The target is a DNA-binding helix-turn-helix protein from Leptospira.

Target sequence: MKTQTPGQRIKFIRTEGLGRKLNQEEFATSIFLSQSQLSKLENDETEVSEQTAFVIEVVHGYKMDWVLKGKGSKHPLKEEIKEDLVNKFEALDRLFRKMEYYPKSKKSFDSYFKLSDKKREAVDLIIHCLLGE

Starting minibinder sequence: SEMRRQQREIIRRLYRAQVEYGVRLTLEDRQKLAKLFLQGDMDKARRYADRLVEEAKEEAARQ

Predicted complex (target, then binder):
């Protein structure tokens, strides 16, 4: 499907972008439009507003600037998830390496998760203070 | 605009919470948030988003 106009990109989201094809009434309802308003947007008969593109981003996860301009990433969540996943893997790898050099830390982790919420908060505060945070 | 910037900060917090706590927002959750943004009620939107983050934290802590 061609996605050279904002209307074409909205039609792509509705017909191909959500895991199944939605009819216009169904999709319009999801973003607080009438079916008639959506039809006009998809056919490039009316201009897609920033507000409409932002609602599509919040509800369906397609980036507003991609909907409006066709530029950048389609999915803001993908980009943040990718960065967060990399950071999480690096942090886990560093933790795993430390545990290889200090095996008793596993017992400490197990014990920490057996504590009550109140006691875990106290331990967290102690750690925070020791780190100078 | 300043309101759009604040709305994006709320969304960014929710995206990070989903990754951090392993919880996915439902379509209903996202629609409710979008409706609050459309109404311009940033206090309600912020409280709703905060509730979603806290529910995710509580769910993750029970795991």
């Amino acid at each position: 499907m061609k996605t050279q106009t904002p209307g074409q990109r909205i039609k792509f989201i509705r017909t191909e972008g959500l895991g199944r094809k939605l009819n216009q009434e169904e999709f319009a309802t999801s973003i607080f439009l009438s079916q008639s308003q959506l039809s006009k947007l998809e056919n490039d008969e009316t201009e897609v507003s920033e507000q409409t593109a932002f609602v599509i981003e919040v509800v369906h996860g397609y980036k507003m600037d991609w909907v409006l301009k066709g530029k950048g990433s389609k999915h803001p969540l993908k980009e943040e998830i990718k960065e967060d996943l990399v950071n999480k893997f690096e942090a886990l790898d560093r933790l795993f390496r430390k545990m290889e050099y200090y095996p008793k830390s596993k017992k400490s982790f197990d014990s920490y998760f057996k504590l009550s919420d109140k006691k875990r908060e106290a331990v967290d505060l102690i750690i925070h203070c020791l780190l100078g945070e | 605009s300043e309101m759009r910037r604040q709305q994006r900060e709320i969304i960014r917090r929710l995206y990070r919470a989903q990754v951090e706590y392993g919880v996915r927002l439902t379509l209903e959750d996202r629609q409710k948030l979008a409706k609050l943004f459309l109404q311009g009620d940033m206090d309600k939107a912020r409280r709703y988003a905060d509730r979603l983050v806290e529910e995710a934290k509580e769910e993750a802590a029970r795991q």

All structures here are computed rather than measured, so read every effect on binding as a prediction.

## Design 1: A17K and K57R

Problem: How does the binder respond to A17K in helix 1 and K57R in helix 3?

Solution: Predicted binding is about the same, so the starting sequence remains the parent sequence. Neither position has a steady target contact before or after, although binder R16 gains one with target I81.

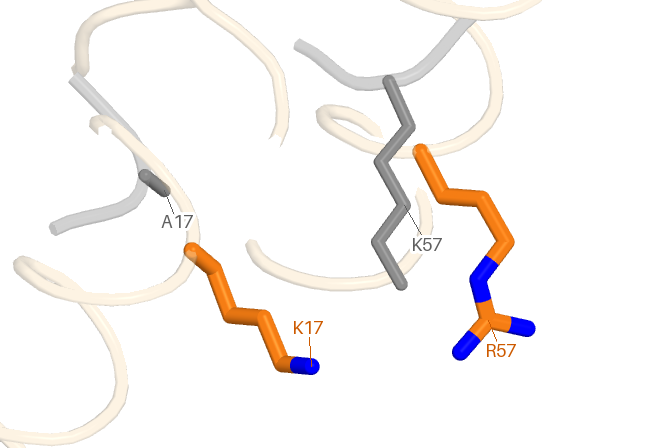
A17K and K57R are shown with old side chains gray and new ones orange; target residues, blue in close-ups, are too distant to appear. The close-ups each come from a single predicted structure, whose polar contacts are dashed; the discussion ignores those that don't recur across predictions.

## Design 2: E20V and R30Y

Problem: What happens when E20V in helix 1 accompanies R30Y in helix 2?

Solution: The design is far inferior by the score and is dropped. Binder E20 has no steady contact in the parent sequence, whereas R30 hydrogen-bonds to the backbone of target V59. Losing that bond may matter, but the variant cannot be placed reliably, and the pair does not separate the two effects.

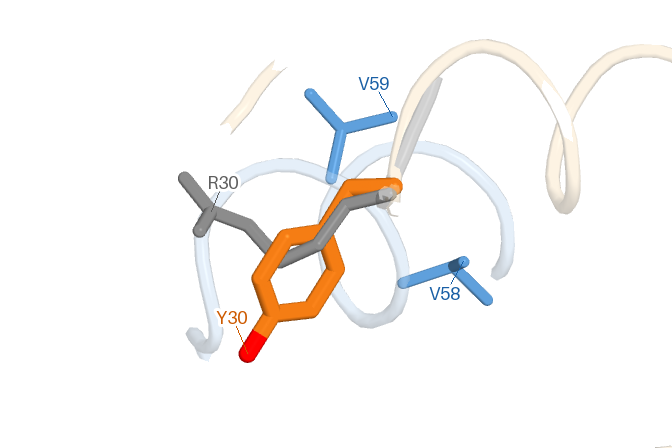
R30Y is overlaid on the parent pose beside target V58 and V59.

## Design 3: K44E

Problem: Does reversing a charge in helix 3 with K44E matter?

Solution: The score hardly moves, and the parent sequence stays. Neither lysine nor glutamate engages the target steadily here, which probably explains the tolerance.

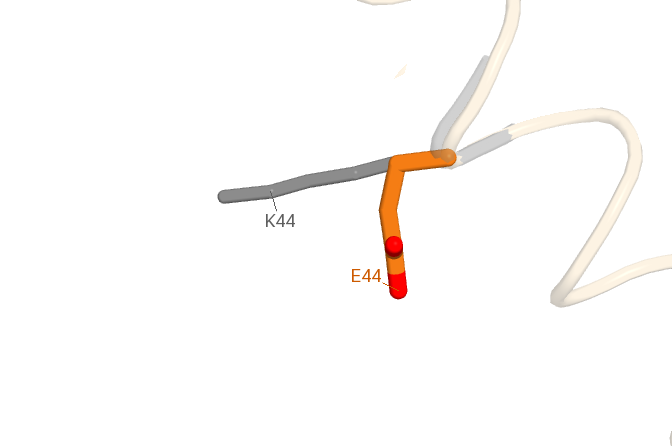
K44E is shown with the old binder on the new pose and no target residue nearby.

## Design 4: R5K

Problem: What does R5K, an exchange of positive side chains in helix 1, do?

Solution: It leaves predicted binding essentially unchanged and is not kept. The charge is preserved, and neither side chain has a steady partner on the target.

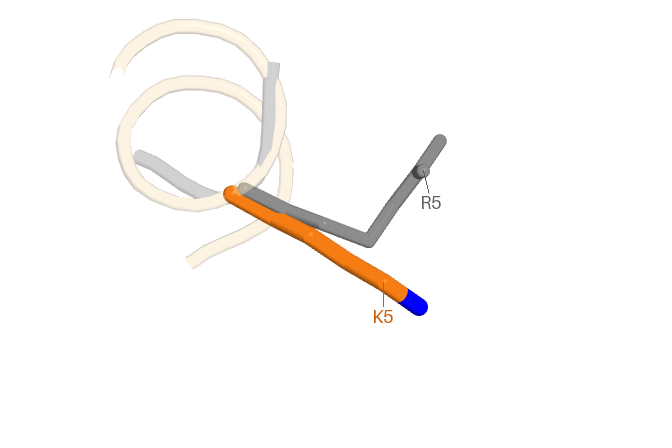
R5K appears with the old binder on the new pose and no target residue in range.

## Design 5: Q18L and F37Y

Problem: How do Q18L in helix 1 and F37Y in helix 2 fare together?

Solution: The design is predicted to bind more tightly and becomes the parent sequence. Binder Q18 has no steady contact, but L18 meets target L77, a natural hydrophobic pairing. Binder F37 lies against target F54 and V58, while Y37 lies against F54 and Q51, whose amide may suit the added hydroxyl.

The pose shifts as well. Binder I10, I11 and L14 gain contacts with target F54, E57 and V58, respectively. Binder R4 and R8 leave target F54, and R8 loses its salt bridge to target E57. Neither change can be credited alone.

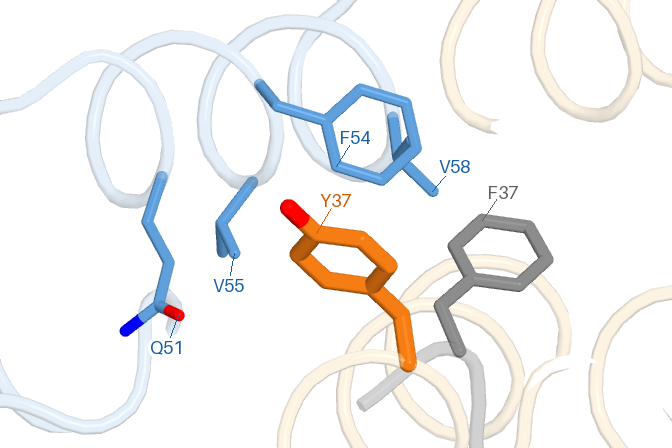
F37Y is shown among target Q51, F54, V55 and V58.

## Design 6: K44E

Problem: What does K44E in helix 3 do in the new parent sequence?

Solution: The two sequences are about level by the score, so K44 stays. Even in the shifted pose, neither side chain makes a lasting target contact.

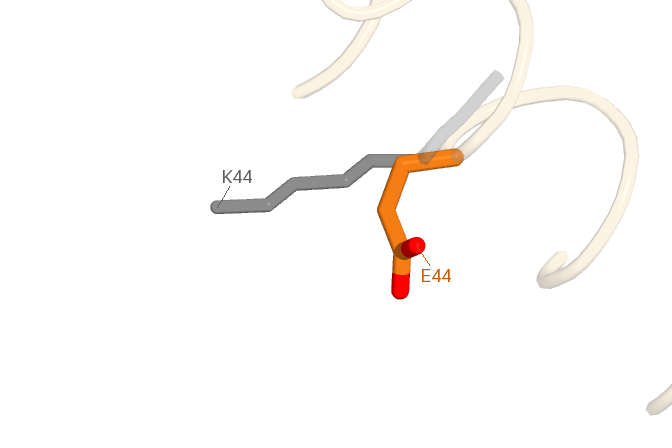
K44E is shown with no target residue close enough to draw.

## Design 7: Y15L

Problem: What follows from Y15L, which puts a smaller, aliphatic side chain in helix 1?

Solution: This design is predicted to bind far more tightly and takes over as the parent sequence. Binder Y15 hydrogen-bonds to target E57 and touches target P76, whereas L15 rests against target V58.

The binder moves, and its R8 gains a salt bridge to target E50 and contacts with target F54 and M64. Binder Q7 and I10 leave target F54, and binder I11 leaves target E57. Leucine plausibly fits against the nonpolar valine in a way that permits this arrangement, outweighing the lost hydrogen bond.

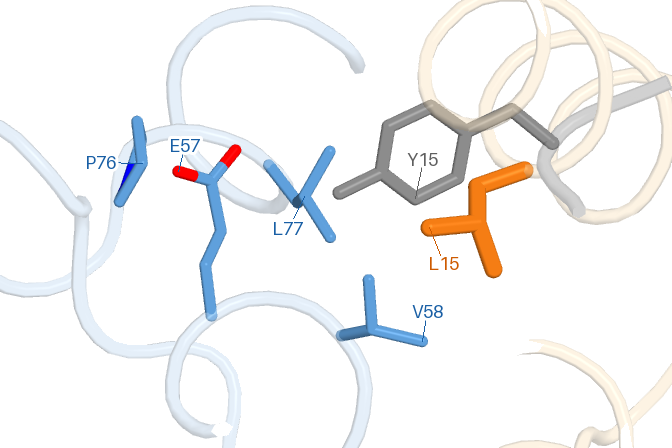
Y15L is shown with target E57, V58, P76 and L77.

## Design 8: R16D

Problem: How does the charge reversal R16D in helix 1 affect the design?

Solution: Predicted binding is little altered, and R16 is retained. Its salt bridge to target E80 disappears, and D16 finds no steady partner. Binder R4 and L38 engage target Q51 as binder Y37 releases it, and binder V19 leaves target I81. The bridge may be dispensable, or the new contacts may compensate.

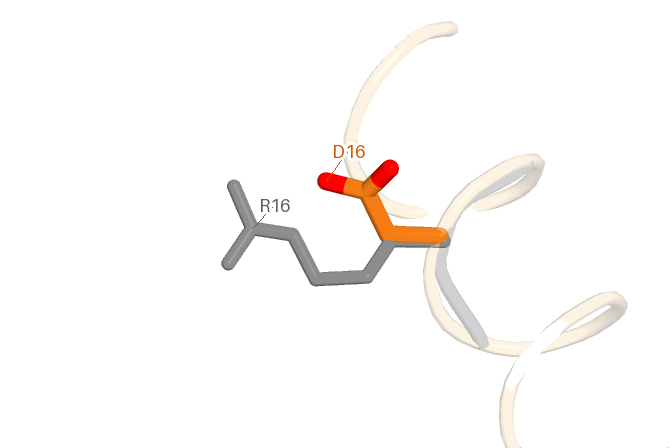
R16D is shown with the old binder on the new pose and no target residue in range.

## Design 9: R8Y and Y37F

Problem: What is the effect of R8Y in helix 1 with Y37F in helix 2?

Solution: The pair is predicted to bind far more weakly and is discarded. Binder Y8 touches target F54 and hydrogen-bonds to target E57, but lacks arginine's salt bridge to target E50. Binder F37 loses the hydrogen bond to target Q51 and sits against target F54 and V58. As the pose shifts, binder R12 trades target E57 for E80, and binder L15 leaves target V58. Either lost polar interaction could contribute.

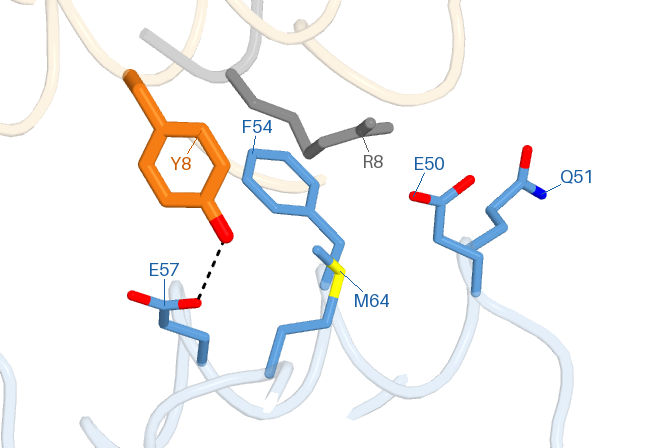
R8Y is shown with target E50, Q51, F54, E57 and M64.

## Design 10: R4M and L15F

Problem: How does the binder fare with R4M and L15F, both in helix 1?

Solution: It is inferior by the score, so neither change is kept. Binder position 4 only grazes target Q51 with either side chain. Binder F15 reaches target L77 and I81 in place of V58. Elsewhere, binder R30 gains a hydrogen bond to the backbone of target V59, and binder Y37 meets target V55. The ring may be too bulky for leucine's place, though R4M could share responsibility.

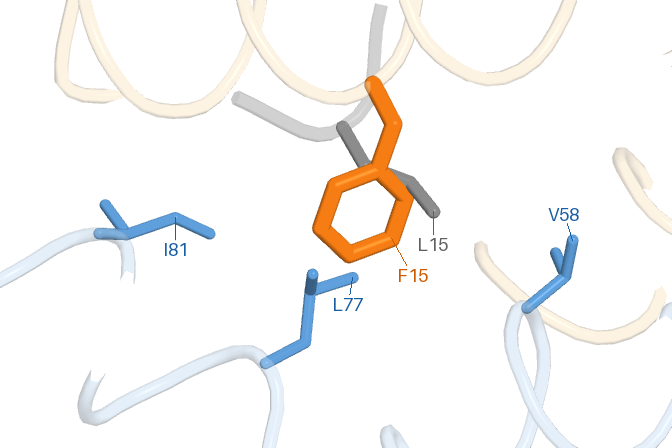
L15F is shown with target V58, L77 and I81.

## Design 11: V19I

Problem: Does the extra carbon of V19I in helix 1 make a difference?

Solution: No real difference in binding is predicted, and V19 stays. Both branched hydrophobic side chains lean on target I81, so the added bulk appears to contribute little.

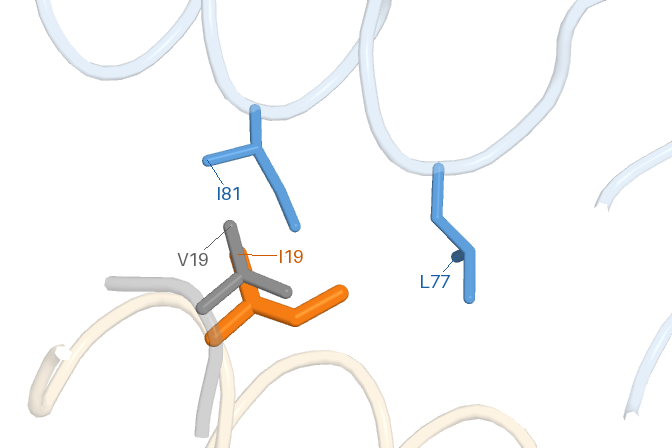
V19I is shown beside target L77 and I81.

## Design 12: R12I and V19F

Problem: What comes of combining R12I and V19F in helix 1?

Solution: Predicted binding is much weaker, and the parent sequence stands. Binder R12 lies against target F54 and forms a salt bridge with target E57, while I12 merely brushes target E80. Binder F19 reaches target L77, I81 and F89. In the altered pose, binder R4 pairs with target E50 and D65, but binder R8 loses target E50, F54 and M64. The new contacts apparently cannot replace those of R8 and R12, though either change could drive the shift.

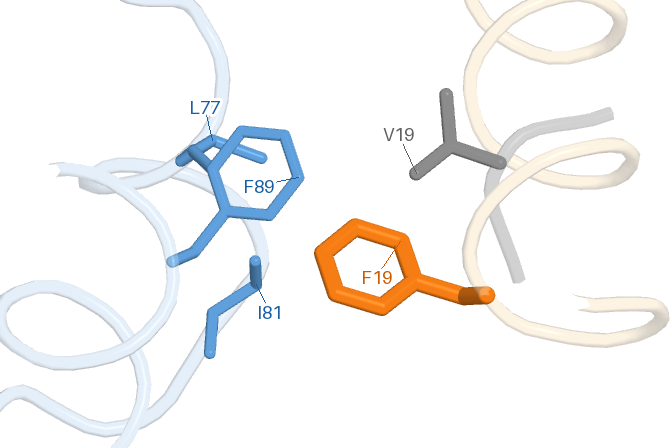
V19F is shown with target L77, I81 and F89, with the old binder on the new pose.

## Design 13: R30L

Problem: What does R30L in helix 2 do on its own?

Solution: It makes the design far inferior by the score and is rejected. Binder R30 rests against target V59, while the leucine variant has no dependable pose from which to read contacts. Hydrophobicity alone seems insufficient here, suggesting a role for arginine's reach or its charged, hydrogen-bonding tip.

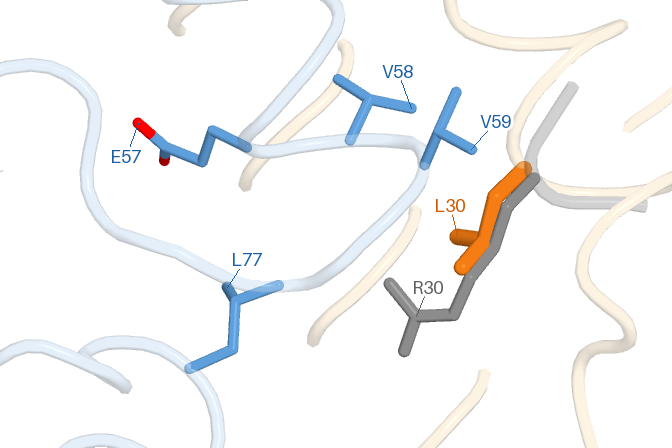
R30L is overlaid on the parent pose near target E57, V58, V59 and L77.

## Design 14: L15V and L38Q

Problem: How do L15V in helix 1 and L38Q in helix 2 compare with the two leucines?

Solution: The variant is predicted to bind much more weakly and is set aside. The shorter V15 no longer reaches target V58. Binder L38 touches the hydrophobic target residues F32 and V55, whereas polar Q38 meets target Q51. The pose moves, costing binder V19 its contact with target I81 and binder Y37 its hydrogen bond to target Q51. Both changes remove nonpolar contacts, so both may contribute.

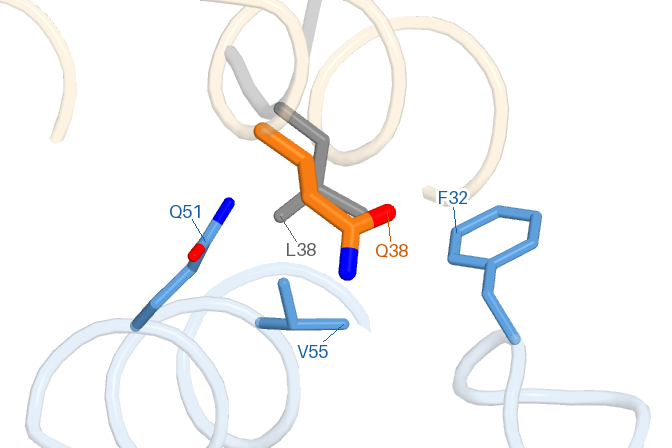
L38Q is shown with target F32, Q51 and V55.

## Design 15: R8W and R16H

Problem: What happens when R8W and R16H place rings in helix 1?

Solution: By the score the design is far inferior, and both arginines stay. Neither ring holds a steady contact, so the salt bridges to target E50 and E80 vanish. The binder shifts, gaining contacts with target V55 and Q51 but losing its Y37 hydrogen bond and its V19 contact. Since R16D is tolerated, R8W is the likelier cause, although it is not tested alone.

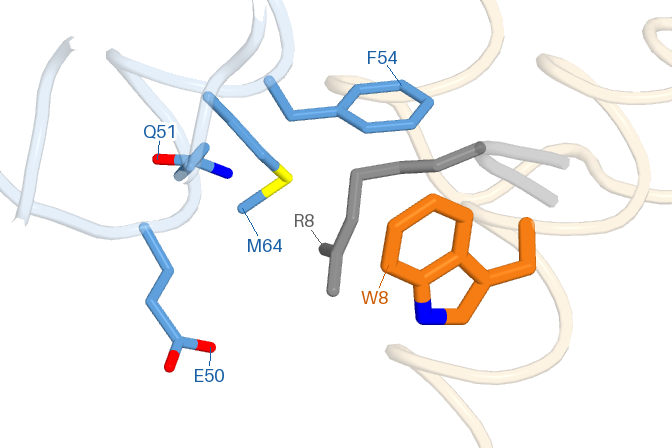
R8W is shown with target E50, Q51, F54 and M64.

## Design 16: R8G and K35G

Problem: What results from R8G in helix 1 and K35G in helix 2?

Solution: The design is predicted to bind far more weakly and is not carried forward. Binder G8 keeps none of arginine's contacts, and G35 only skims target F32, against which K35 rests. The pose shifts, with binder L38 reaching target Q51 and binder Y37 losing its hydrogen bond there. Lost contacts and glycine's tendency to destabilize helices are both plausible causes.

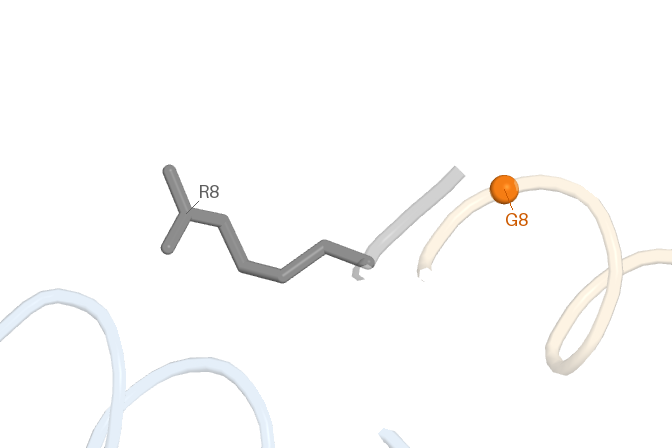
R8G is shown with the old binder on the new pose and no target residue nearby.

## Design 17: E20V

Problem: How does E20V in helix 1 fare by itself?

Solution: It roughly ties with the parent sequence by the score and is not adopted. Binder E20 sits near the like charge of target D84, while V20 touches target D84 and K88. The contacts do not explain why removing this apparent repulsion brings no gain. The result points toward R30Y as the cause in design 2, though the parent sequence differs.

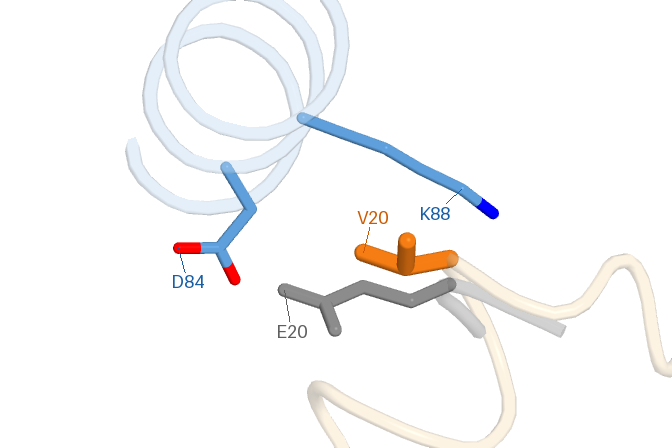
E20V is shown beside target D84 and K88.

## Design 18: Y37F

Problem: What does Y37F alone, removing a hydroxyl from helix 2, do?

Solution: Much weaker binding is predicted, so Y37 stays. Binder F37 still touches target F54, but gives up target Q51 for V58. The pose shifts, binder R8 switches its salt bridge from target E50 to E57, and binder R12 loses target F54 and E57. This single change suggests that the hydroxyl's bond to target Q51 helps hold the whole binder in position. It could also account for much of the loss in design 9.

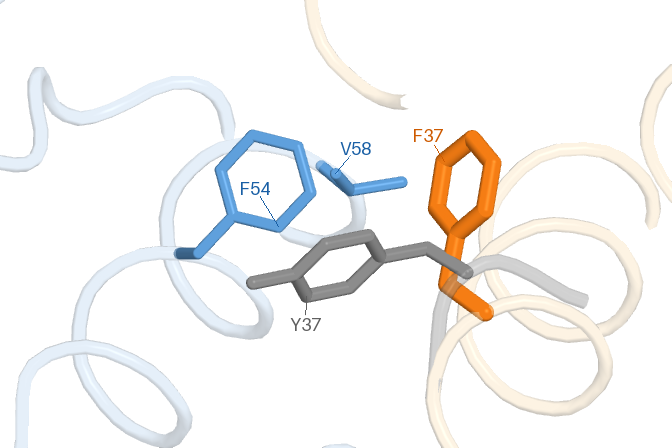
Y37F is shown with target F54 and V58, with the old binder on the new pose.

## Design 19: R30A and L38Q

Problem: How does the binder respond to R30A and L38Q, both in helix 2?

Solution: The design is far inferior by the score and is dropped. In the parent sequence, binder R30 meets target V59, and binder L38 meets target F32 and V55. The variant's placement is too uncertain to assign contacts. Its outcome agrees with earlier losses involving these positions but cannot be divided between them.

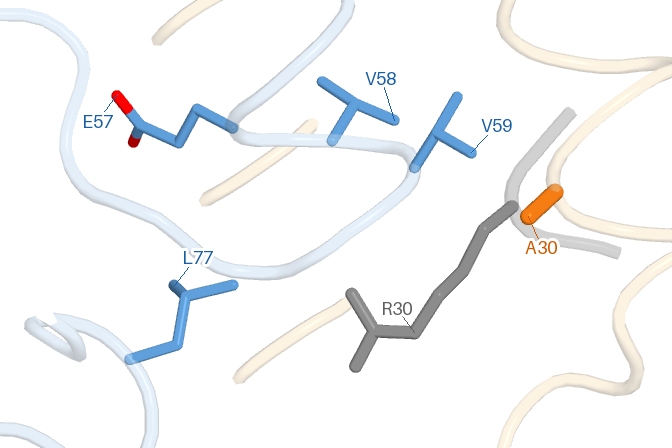
R30A is overlaid on the parent pose near target E57, V58, V59 and L77.

## What the target wants

The best sequence is design 7, which carries Y15L, Q18L and F37Y and is predicted to bind far more tightly than the start, with a confidently modeled interface.

Final sequence: SEMRRQQREIIRRLLRALVEYGVRLTLEDRQKLAKLYLQGDMDKARRYADRLVEEAKEEAARQ

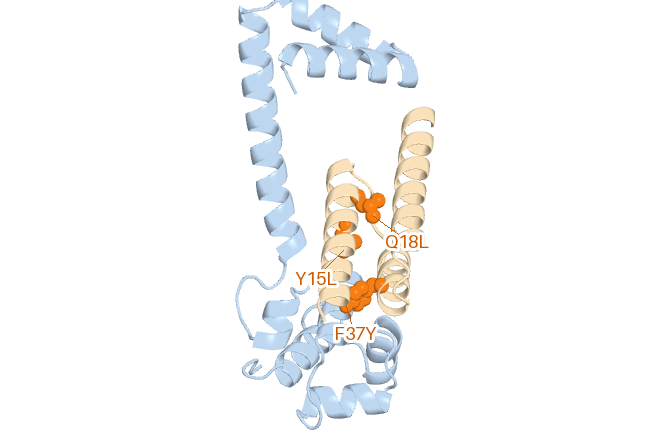
The final complex shows the target in pale blue and the binder in pale orange, with side chains that differ from the start as orange spheres.

The predictions favor a binder that covers the hydrophobic target residues F32, F54, V55, V58 and V59 and pairs with their polar neighbors. In binder helix 1, they favor arginines at 8 and 12, which lie against target F54 while bridging to target E50 and E57, respectively. Binder I11 also meets target F54, leucine at 15 suits target V58, and valine or isoleucine at 19 serves for target I81.

In binder helix 2, they favor arginine at 30 beside target V59, tyrosine at 37 bonded to target Q51, and leucine at 38 against target F32 and V55. Binder Q31, A34 and K35 complete this face. The evidence is clearest at binder positions 15, 30 and 37, where single changes have large effects; the preferences at 8, 12 and 38 rest on paired changes.

The predictions argue against removing the binder's Y37 hydroxyl or replacing R30. They also disfavor aromatic or shorter side chains at 15 and, less certainly, a polar residue at 38 or the loss of R8 or R12. Changes away from the interface, and the single changes tried at binder positions 16, 19 and 20, make little predicted difference.